# Fitting a nanobody to a Schistocerca fatty acid-binding protein

The site on fatty acid-binding protein 2-like from Schistocerca posed a problem of mixed chemistry, with greasy side chains lying among charged residues and loop backbone. A binder has to cover such nonpolar surface without leaving polar groups buried and unpaired.

Target sequence: MVKQFSGKKYELDVASQENMDAFLEAAGIAEADRRKEILGHNMTIGVTVNGDEYTFSLEAAGRKFDTKCKLDEEFDETLWDTTTRSKYSVKGGDTVVHWSRYPDGKVITSETKYSADKALQTITLGDVVAKKTFKAK

Starting nanobody (VHH) sequence: QVQLVESGGGLVQPGGSLRLSCAASGFTFSDYGMIWVRQAPGKGPEWIAYINNKKPKFRDDSTKGRFTISRDNAKNTLYLQMTSLKPEDTALYYCARFTYAPFGGPYRGPGTQVTVSS

This is the structural model for those sequences.
């Protein structure tokens, strides 16, 4: 269950990224040099569970974000300077599903499958699907 | 390099109006959606309004009907017309070129302060 990984941190394996350049281009980063820079950033994720309250952590580009929410409830989530209508869910006991609707009406969905040694993430925007692996710290 | 510079903020009494402007340079303005965001003291950022090259979209909240977003692509300028201002509208207002998080920092301006007080 996702609870058993509460408090663990997972760091991006930069070399594991699949189709992320195409994803960033679809996501509005038109400049190839900028996409290359983004693809090289460290990223750390994690989940902390306290009762029915989940905290989803993201650390990237020198910034840290902690999102506190209840599962299966829509809420306003802020990452960077963008606020989305978001919902977090768990499927299969080990997979966090994150649904987010952006101001332009487009939806980004991610699925992150947690295990003791890694977290496998698939991110979807329209027809564009990207994947990356995070290794346990 | 992308630059966004906001102007038009200031001190205004409740019920008043302000028009904010955002001057854009360093990119093809008409190709991008633009967003107005505000941040009140001690709170996180809150998007207010989004506009693509054709039509506006607002959050469904208390600012809808009081605020109007527009753009002039020939002048590379984004606008936010605010009316019926309330003390809870007090915040730093900034514009940003719309991007999806998490992507290494958004392209945004430094903001313009709006203070609604007697």
């Amino acid at each position: 269950m996702v609870k058993q990984f509460s408090g663990k941190k997972y760091e991006l394996d930069v070399a594991s990224q699949e189709n992320m350049d195409a994803f960033l281009e679809a996501a509005g980063i038109a400049e190839a040099d900028r996409r290359k820079e983004i693809l090289g950033h460290n990223m750390t994720i994690g989940v902390t569970v306290n009762g029915d309250e989940y905290t989803f952590s993201l650390e990237a580009a020198g910034r840290k974000f902690d999102t506190k929410c209840k599962l299966d409830e829509e809420f306003d989530e802020t990452l960077w300077d963008t606020t989305t209508r978001s919902k977090y869910s768990v499927k299969g006991g080990d997979t966090v599903v994150h649904w987010s609707r952006y101001p332009d009406g487009k939806v980004i969905t991610s699925e992150t499958k947690y295990s003791a040694d890694k977290a496998l993430q698939t991110i979807t925007l329209g027809d564009v699907v990207a994947k990356k692996t995070f290794k346990a710290k | 390099q992308v630059q966004l510079v906001e102007s038009g903020g200031g001190l205004v009494q409740p019920g008043g109006s302000l028009r904010l402007s955002c001057a854009a340079s360093g990119f093809t303005f008409s190709d991008y959606g633009m967003i107005w965001v505000r941040q009140a003291p001690g709170k996180g950022p809150e998007w207010i309004a989004y506009i693509n090259n054709k039509k506006p979209k607002f959050r469904d909240d208390s600012t809808k009907g009081r605020f109007t977003i527009s753009r002039d692509n020939a002048k590379n300028t984004l606008y936010l017309q605010m009316t019926s201002l309330k003390p809870e509208d007090t915040a730093l207002y900034y514009c940003a070129r719309f991007t999806y998080a998490p992507f290494g920092g958004p392209y945004r301006g430094p903001g313009t302060q709006v203070t609604v007080s007697s």

All structures and binding outcomes here were computed, and none was measured. Numbering runs sequentially along each chain and follows no antibody scheme.

## CDR2 and the CDR3 loop

The starting design, the initial running best, could not be placed reliably on the target, so Lys57 in CDR2 had no assignable partner when the first candidate made the swap K57S. Judged against the running best, it left predicted binding about the same and was set aside. Ser57 was modelled hydrogen-bonding to the backbone of target Pro103, to no evident advantage.

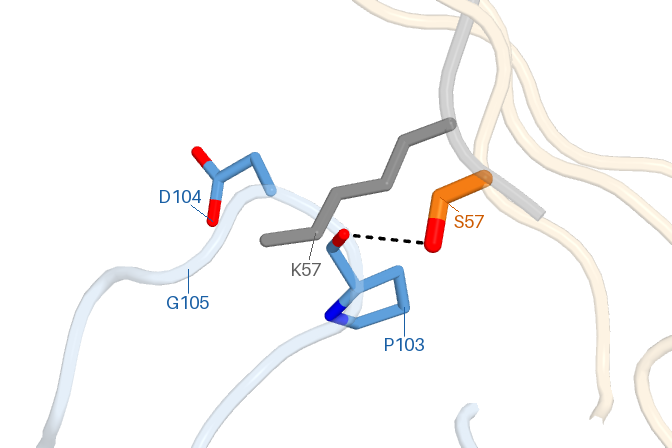
K57S near target Pro103, Asp104 and Gly105, with the old side chain gray, the new one orange and target residues blue. Throughout, dashed lines are the polar contacts of just the one model drawn; only those that persist from model to model count as bonds in the text.

P102Q replaced a CDR3 proline whose contacts were likewise unknown. The modelled complex appeared about as stable as the running best, and proline stayed. The binder's placement remained too uncertain to interpret.

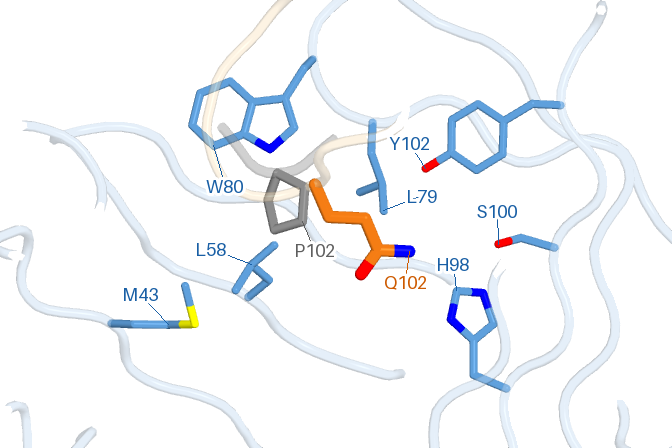
P102Q among target residues including Leu79, Trp80 and Tyr102.

R97N+F103L removed a charge and an aromatic ring from CDR3, neither with a defined partner. The computed verdict was detrimental, and both swaps were dropped. There was still no dependable structure to explain the loss or to say which swap caused it.

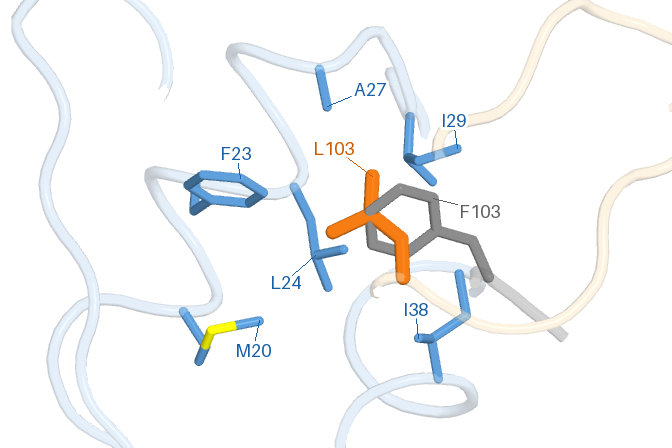
F103L with target Met20, Phe23, Leu24 and Ile38.

G104A added a methyl group to a CDR3 glycine, again without known contacts. The variant's predicted binding outperformed the running best, and it was carried forward. The binder now had a defined position, with Ala104 against target Ile38 and its backbone hydrogen-bonded to target Arg34. Alanine probably restrained the loop while covering a little nonpolar helix surface.

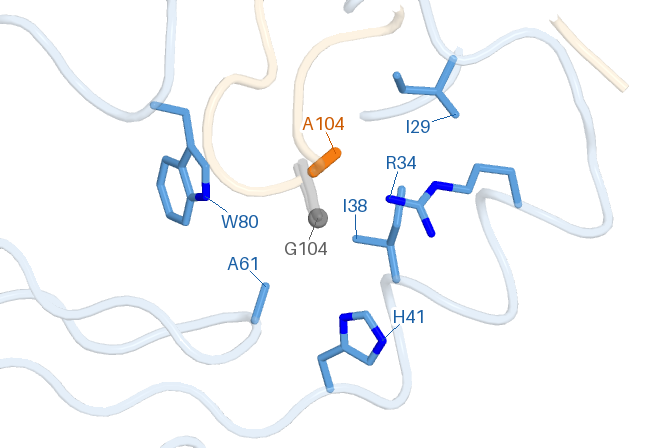
G104A with target Arg34, Ile38 and Trp80.

Y50L+P106N changed CDR2 Tyr50, which had rested on target Asp104, and CDR3 Pro106, which had rested on target Asp81. The pair conferred improved predicted binding over the running best, and both were kept. Leu50 lay against target Pro103 and Asp104, Asn106 hydrogen-bonded to target Thr82, and CDR1 picked up target Ala30, although some CDR3 contacts lapsed. Leucine plausibly suited the proline ring and asparagine the hydroxyl, but neither could be credited alone.

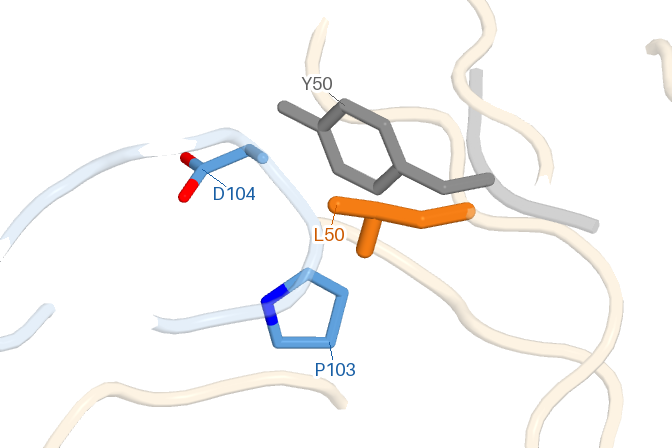
Y50L beside target Pro103 and Asp104.

## CDR1 and the loop between the target's helices

Y32S removed a CDR1 tyrosine that had lain across target Ala30 and Glu31, hydrogen-bonding to the alanine's backbone and to the glutamate. Carrying it, the modelled complex appeared about as stable as the running best, which stood. Ser32 found no lasting partner, but new hydrogen bonds from binder Thr28, Arg97 and Tyr107 may have compensated.

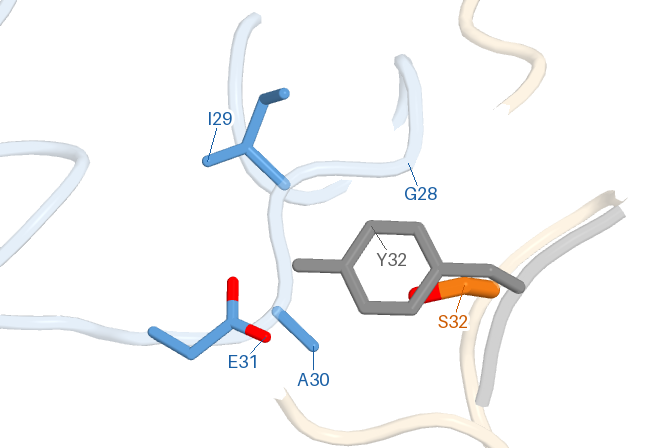
Y32S beside the target stretch from Gly28 to Glu31.

Y32F took only the hydroxyl from that tyrosine, leaving the ring that had covered target Ala30 and Glu31. The computed verdict was inconsequential, and tyrosine stayed. Phe32 still touched target Ala30 but made no hydrogen bonds, suggesting that those bonds had been worth little more than bonds to water.

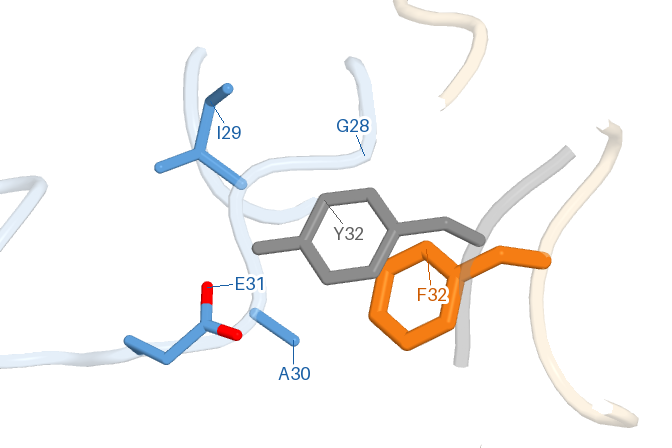
Y32F with target Gly28, Ile29, Ala30 and Glu31.

## CDR3 between the target's helices and loops

R97L+Y100F altered two CDR3 residues. Arg97 had formed a salt bridge with target Glu31. Tyr100 had nestled among target Ala27, Tyr102, Asp104, Lys106, Ile108 and Leu125, hydrogen-bonding to the first two through its backbone and to Asp104 through its side chain. The variant's predicted binding fell far below the running best, and it was discarded. The binder could no longer be placed with confidence. Losing polar partners for both acidic residues was a plausible cause, though the swaps were not separated.

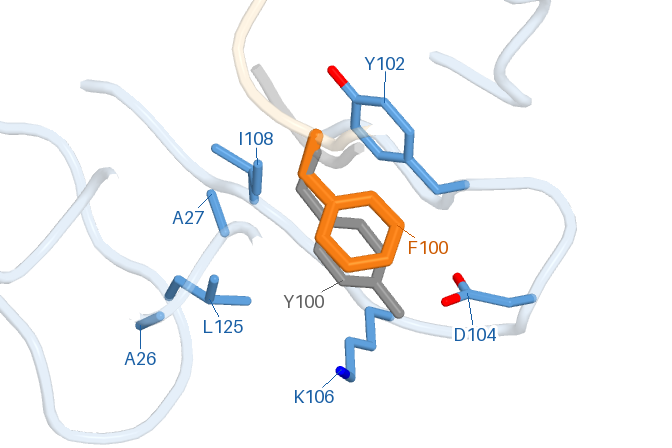
Y100F with target Ala27, Tyr102, Asp104 and Lys106.

Y100E put a carboxylate in place of the same tyrosine, which had spanned target Ala27 and Asp104. Judged against the running best, it diminished predicted binding and was dropped. Glu100 held no steady contact, and CDR1 lost its packing on target Ala30. Glutamate probably could not fill the ring's space, and target Asp104 would be expected to repel it.

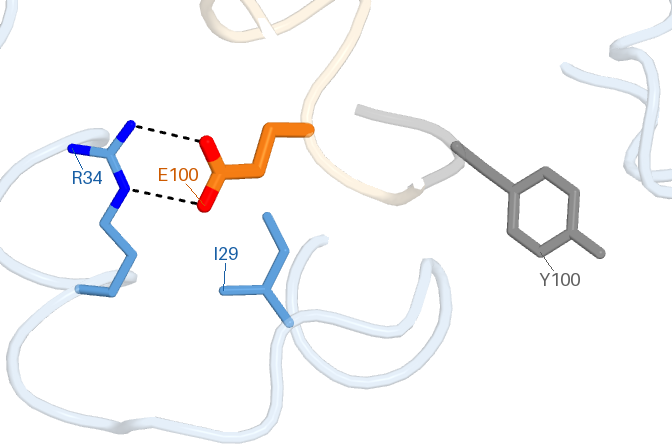
Y100E with target Ile29 and Arg34, the old binder laid onto the new pose.

P102M replaced the binder proline that by now sat against target Leu79, Trp80 and Tyr102. The modelled complex appeared less stable than the running best, so proline remained. Met102 still reached target Leu79 and Tyr102 but lost Trp80, while binder Phe103 came away from target Phe23 and Trp80. The proline's rigidity may have helped position its aromatic neighbour.

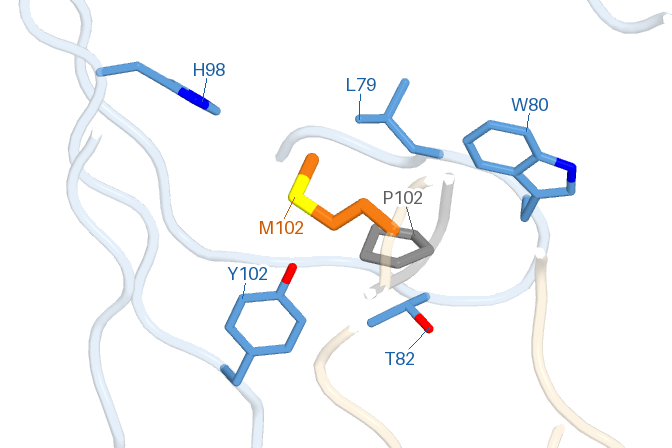
P102M with target Leu79, Trp80 and Tyr102.

G105P stiffened the binder at a glycine that had only grazed target Trp80. The computed verdict was beneficial, making this the running best. Pro105 packed against that tryptophan and accepted a backbone hydrogen bond from target Arg34, while binder Pro102 traded its own packing on the tryptophan for a backbone hydrogen bond. The new ring likely supplied both nonpolar surface and a suitable turn.

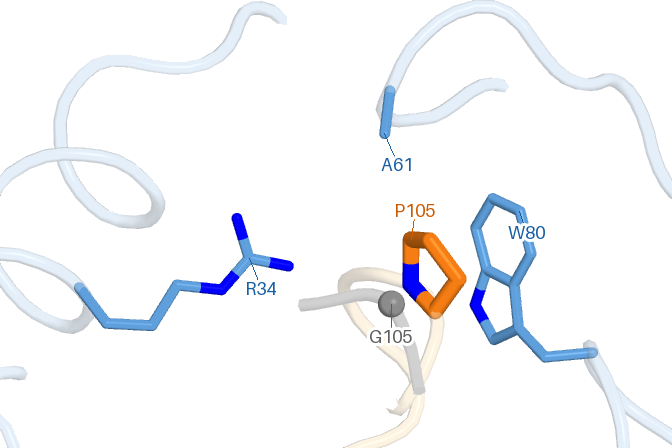
G105P with target Arg34, Ala61 and Trp80.

N106E placed a charge at binder Asn106, which at this stage merely brushed target Thr82. The variant's predicted binding paralleled the running best, and asparagine was retained. Glu106 only skimmed target Ile29, so the side chain probably faced mostly solvent.

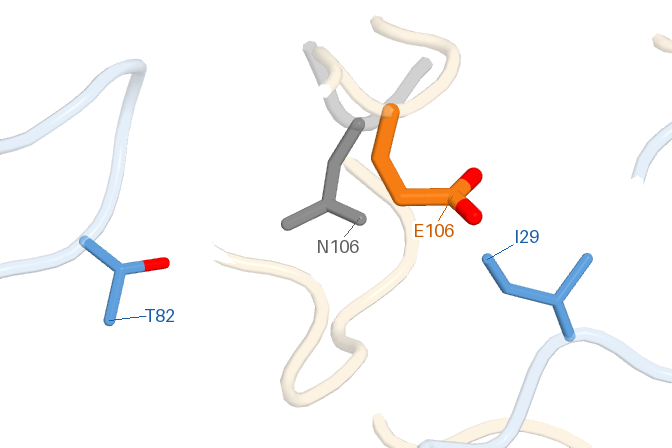
N106E with target Ile29 and Thr82.

## The flank of CDR2

F58Y added a hydroxyl to binder Phe58, which had no persistent contact with the target. It conferred improved predicted binding over the running best and was carried forward. Tyr58 made no persistent contact either, and the backbone hydrogen bond from binder Tyr100 to target Tyr102 disappeared. The contacts did not explain this gain.

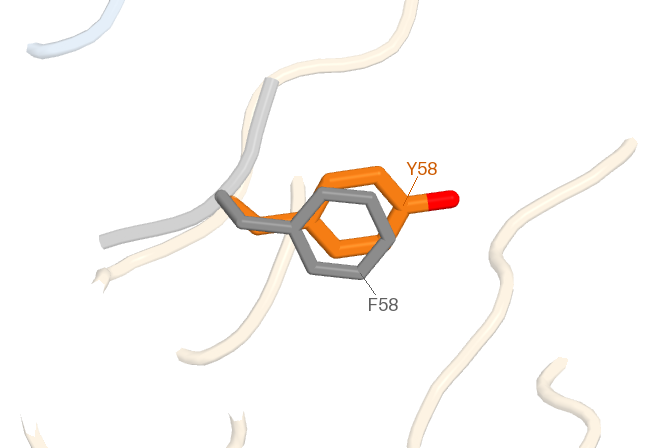
F58Y, with no target residue close enough to be drawn.

## Along CDR3 and its border with CDR1

A101V enlarged a binder alanine that had been just within reach of target Leu24, Ala27, Ile29, Trp80 and Tyr102. With it, the modelled complex appeared more stable than the running best, and valine was kept. Val101 settled against target Leu24 and Ile29, presumably filling hydrophobic space that a single methyl had left open.

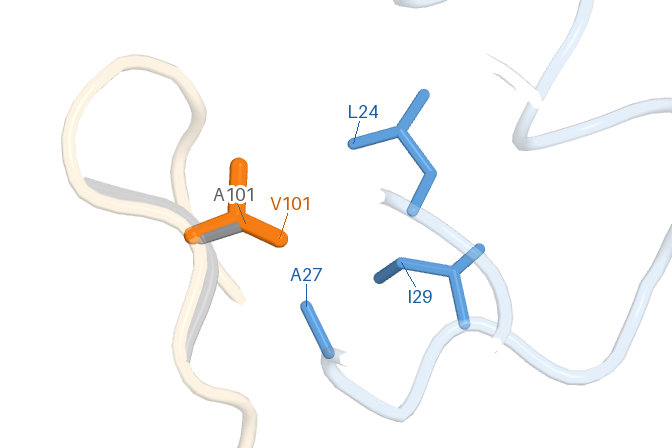
A101V with target Leu24, Ala27 and Ile29.

P105G restored glycine where the binder's proline had covered target Trp80 and hydrogen-bonded to target Arg34. The computed verdict was strongly detrimental, and proline stayed. Gly105 scarcely reached the arginine. Despite some new contacts elsewhere, binder Val101 lost target Ile29 and binder Pro102 lost its bond to target Trp80. Changes that far along the chain suggested that Pro105 had been organizing the loop.

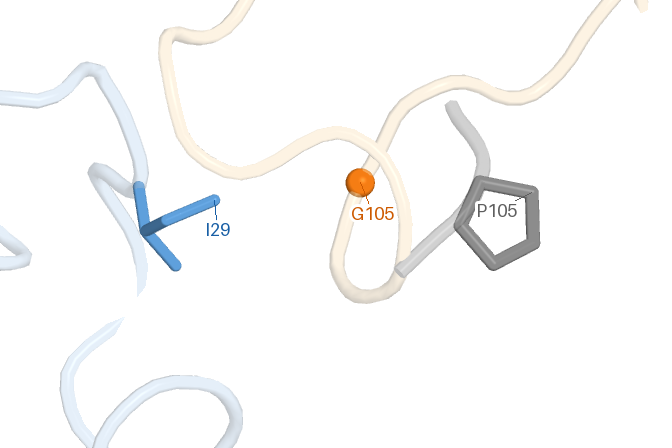
P105G with target Ile29, the old binder laid onto the new pose.

R97H removed the binder arginine that had paired with target Glu31. The variant's predicted binding roughly matched the running best, which was retained. His97 had no steady partner, while binder Tyr32 gained a hydrogen bond to the glutamate's backbone and binder Pro105 reached target Ala61. The salt bridge thus seemed dispensable here. That cast suspicion on Y100F in the earlier double swap, although leucine need not behave like histidine.

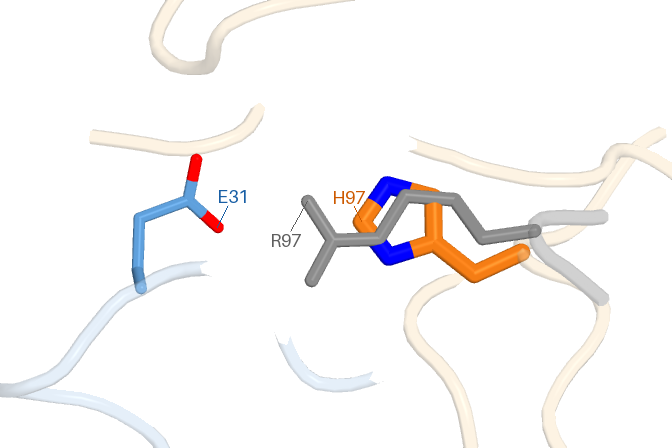
R97H beside target Glu31.

Y32I+P102L replaced binder Tyr32, which had packed and hydrogen-bonded along target Ile29 to Glu31, and binder Pro102, whose backbone had bonded to target Trp80. Judged against the running best, the pair diminished predicted binding and was dropped. Ile32 only brushed target Gly28 and Ala30, whereas Leu102 kept the backbone bond and added contact with target Leu79 and Tyr102. The earlier tolerance at binder position 32 made the lost proline the likelier cause, but this candidate did not isolate it.

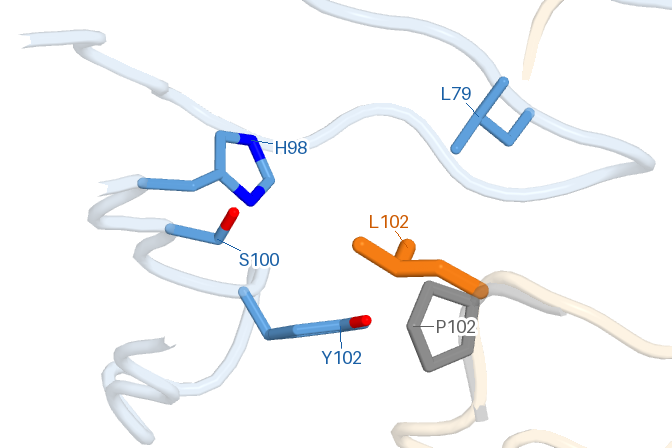
P102L with target Leu79, His98, Ser100 and Tyr102.

## The interface as a whole

The overall best design carried Y50L+F58Y+A101V+G104A+G105P+P106N. Its predicted binding was far better than that of the start, and its interface was modelled with confidence.

Final sequence: QVQLVESGGGLVQPGGSLRLSCAASGFTFSDYGMIWVRQAPGKGPEWIALINNKKPKYRDDSTKGRFTISRDNAKNTLYLQMTSLKPEDTALYYCARFTYVPFAPNYRGPGTQVTVSS

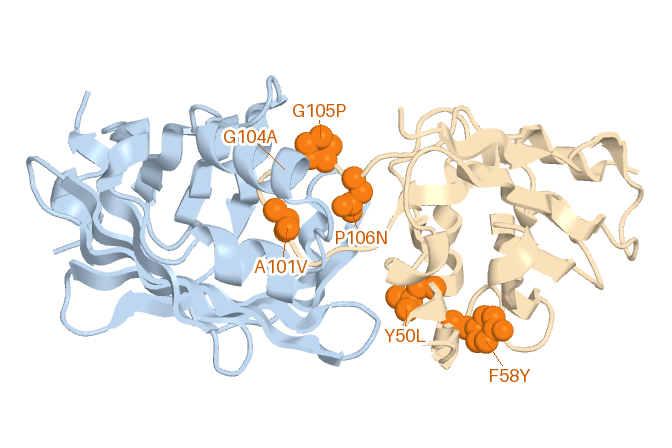
The whole final complex, with the target pale blue, the binder pale orange and side chains that differ from the start as orange spheres.

The predictions favored a firm, largely nonpolar CDR3 to carry the interface. At binder position 100 they preferred tyrosine, whose ring packed between target Ala27 and Tyr102 while its hydroxyl met target Asp104. They favored valine at 101 against target Leu24 and Ile29, alanine at 104 against target Ile38, and prolines at 102 and 105 beside target Trp80. Binder Phe103 sat among target Met20, Phe23, Leu24, Ile38 and Met43, though it was never swapped alone.

Around that core, the predictions favored binder Leu50 and Asn106 as a pair, and Tyr58 for no visible reason. Binder positions 32, 97 and 106 tolerated the single swaps tried, so their polar contacts looked negotiable. The changes to avoid, by these predictions, were glycine at binder positions 104 or 105, a flexible hydrophobic side chain in place of Pro102, an acid at 100, and stripping the polar groups from Arg97 and Tyr100 together.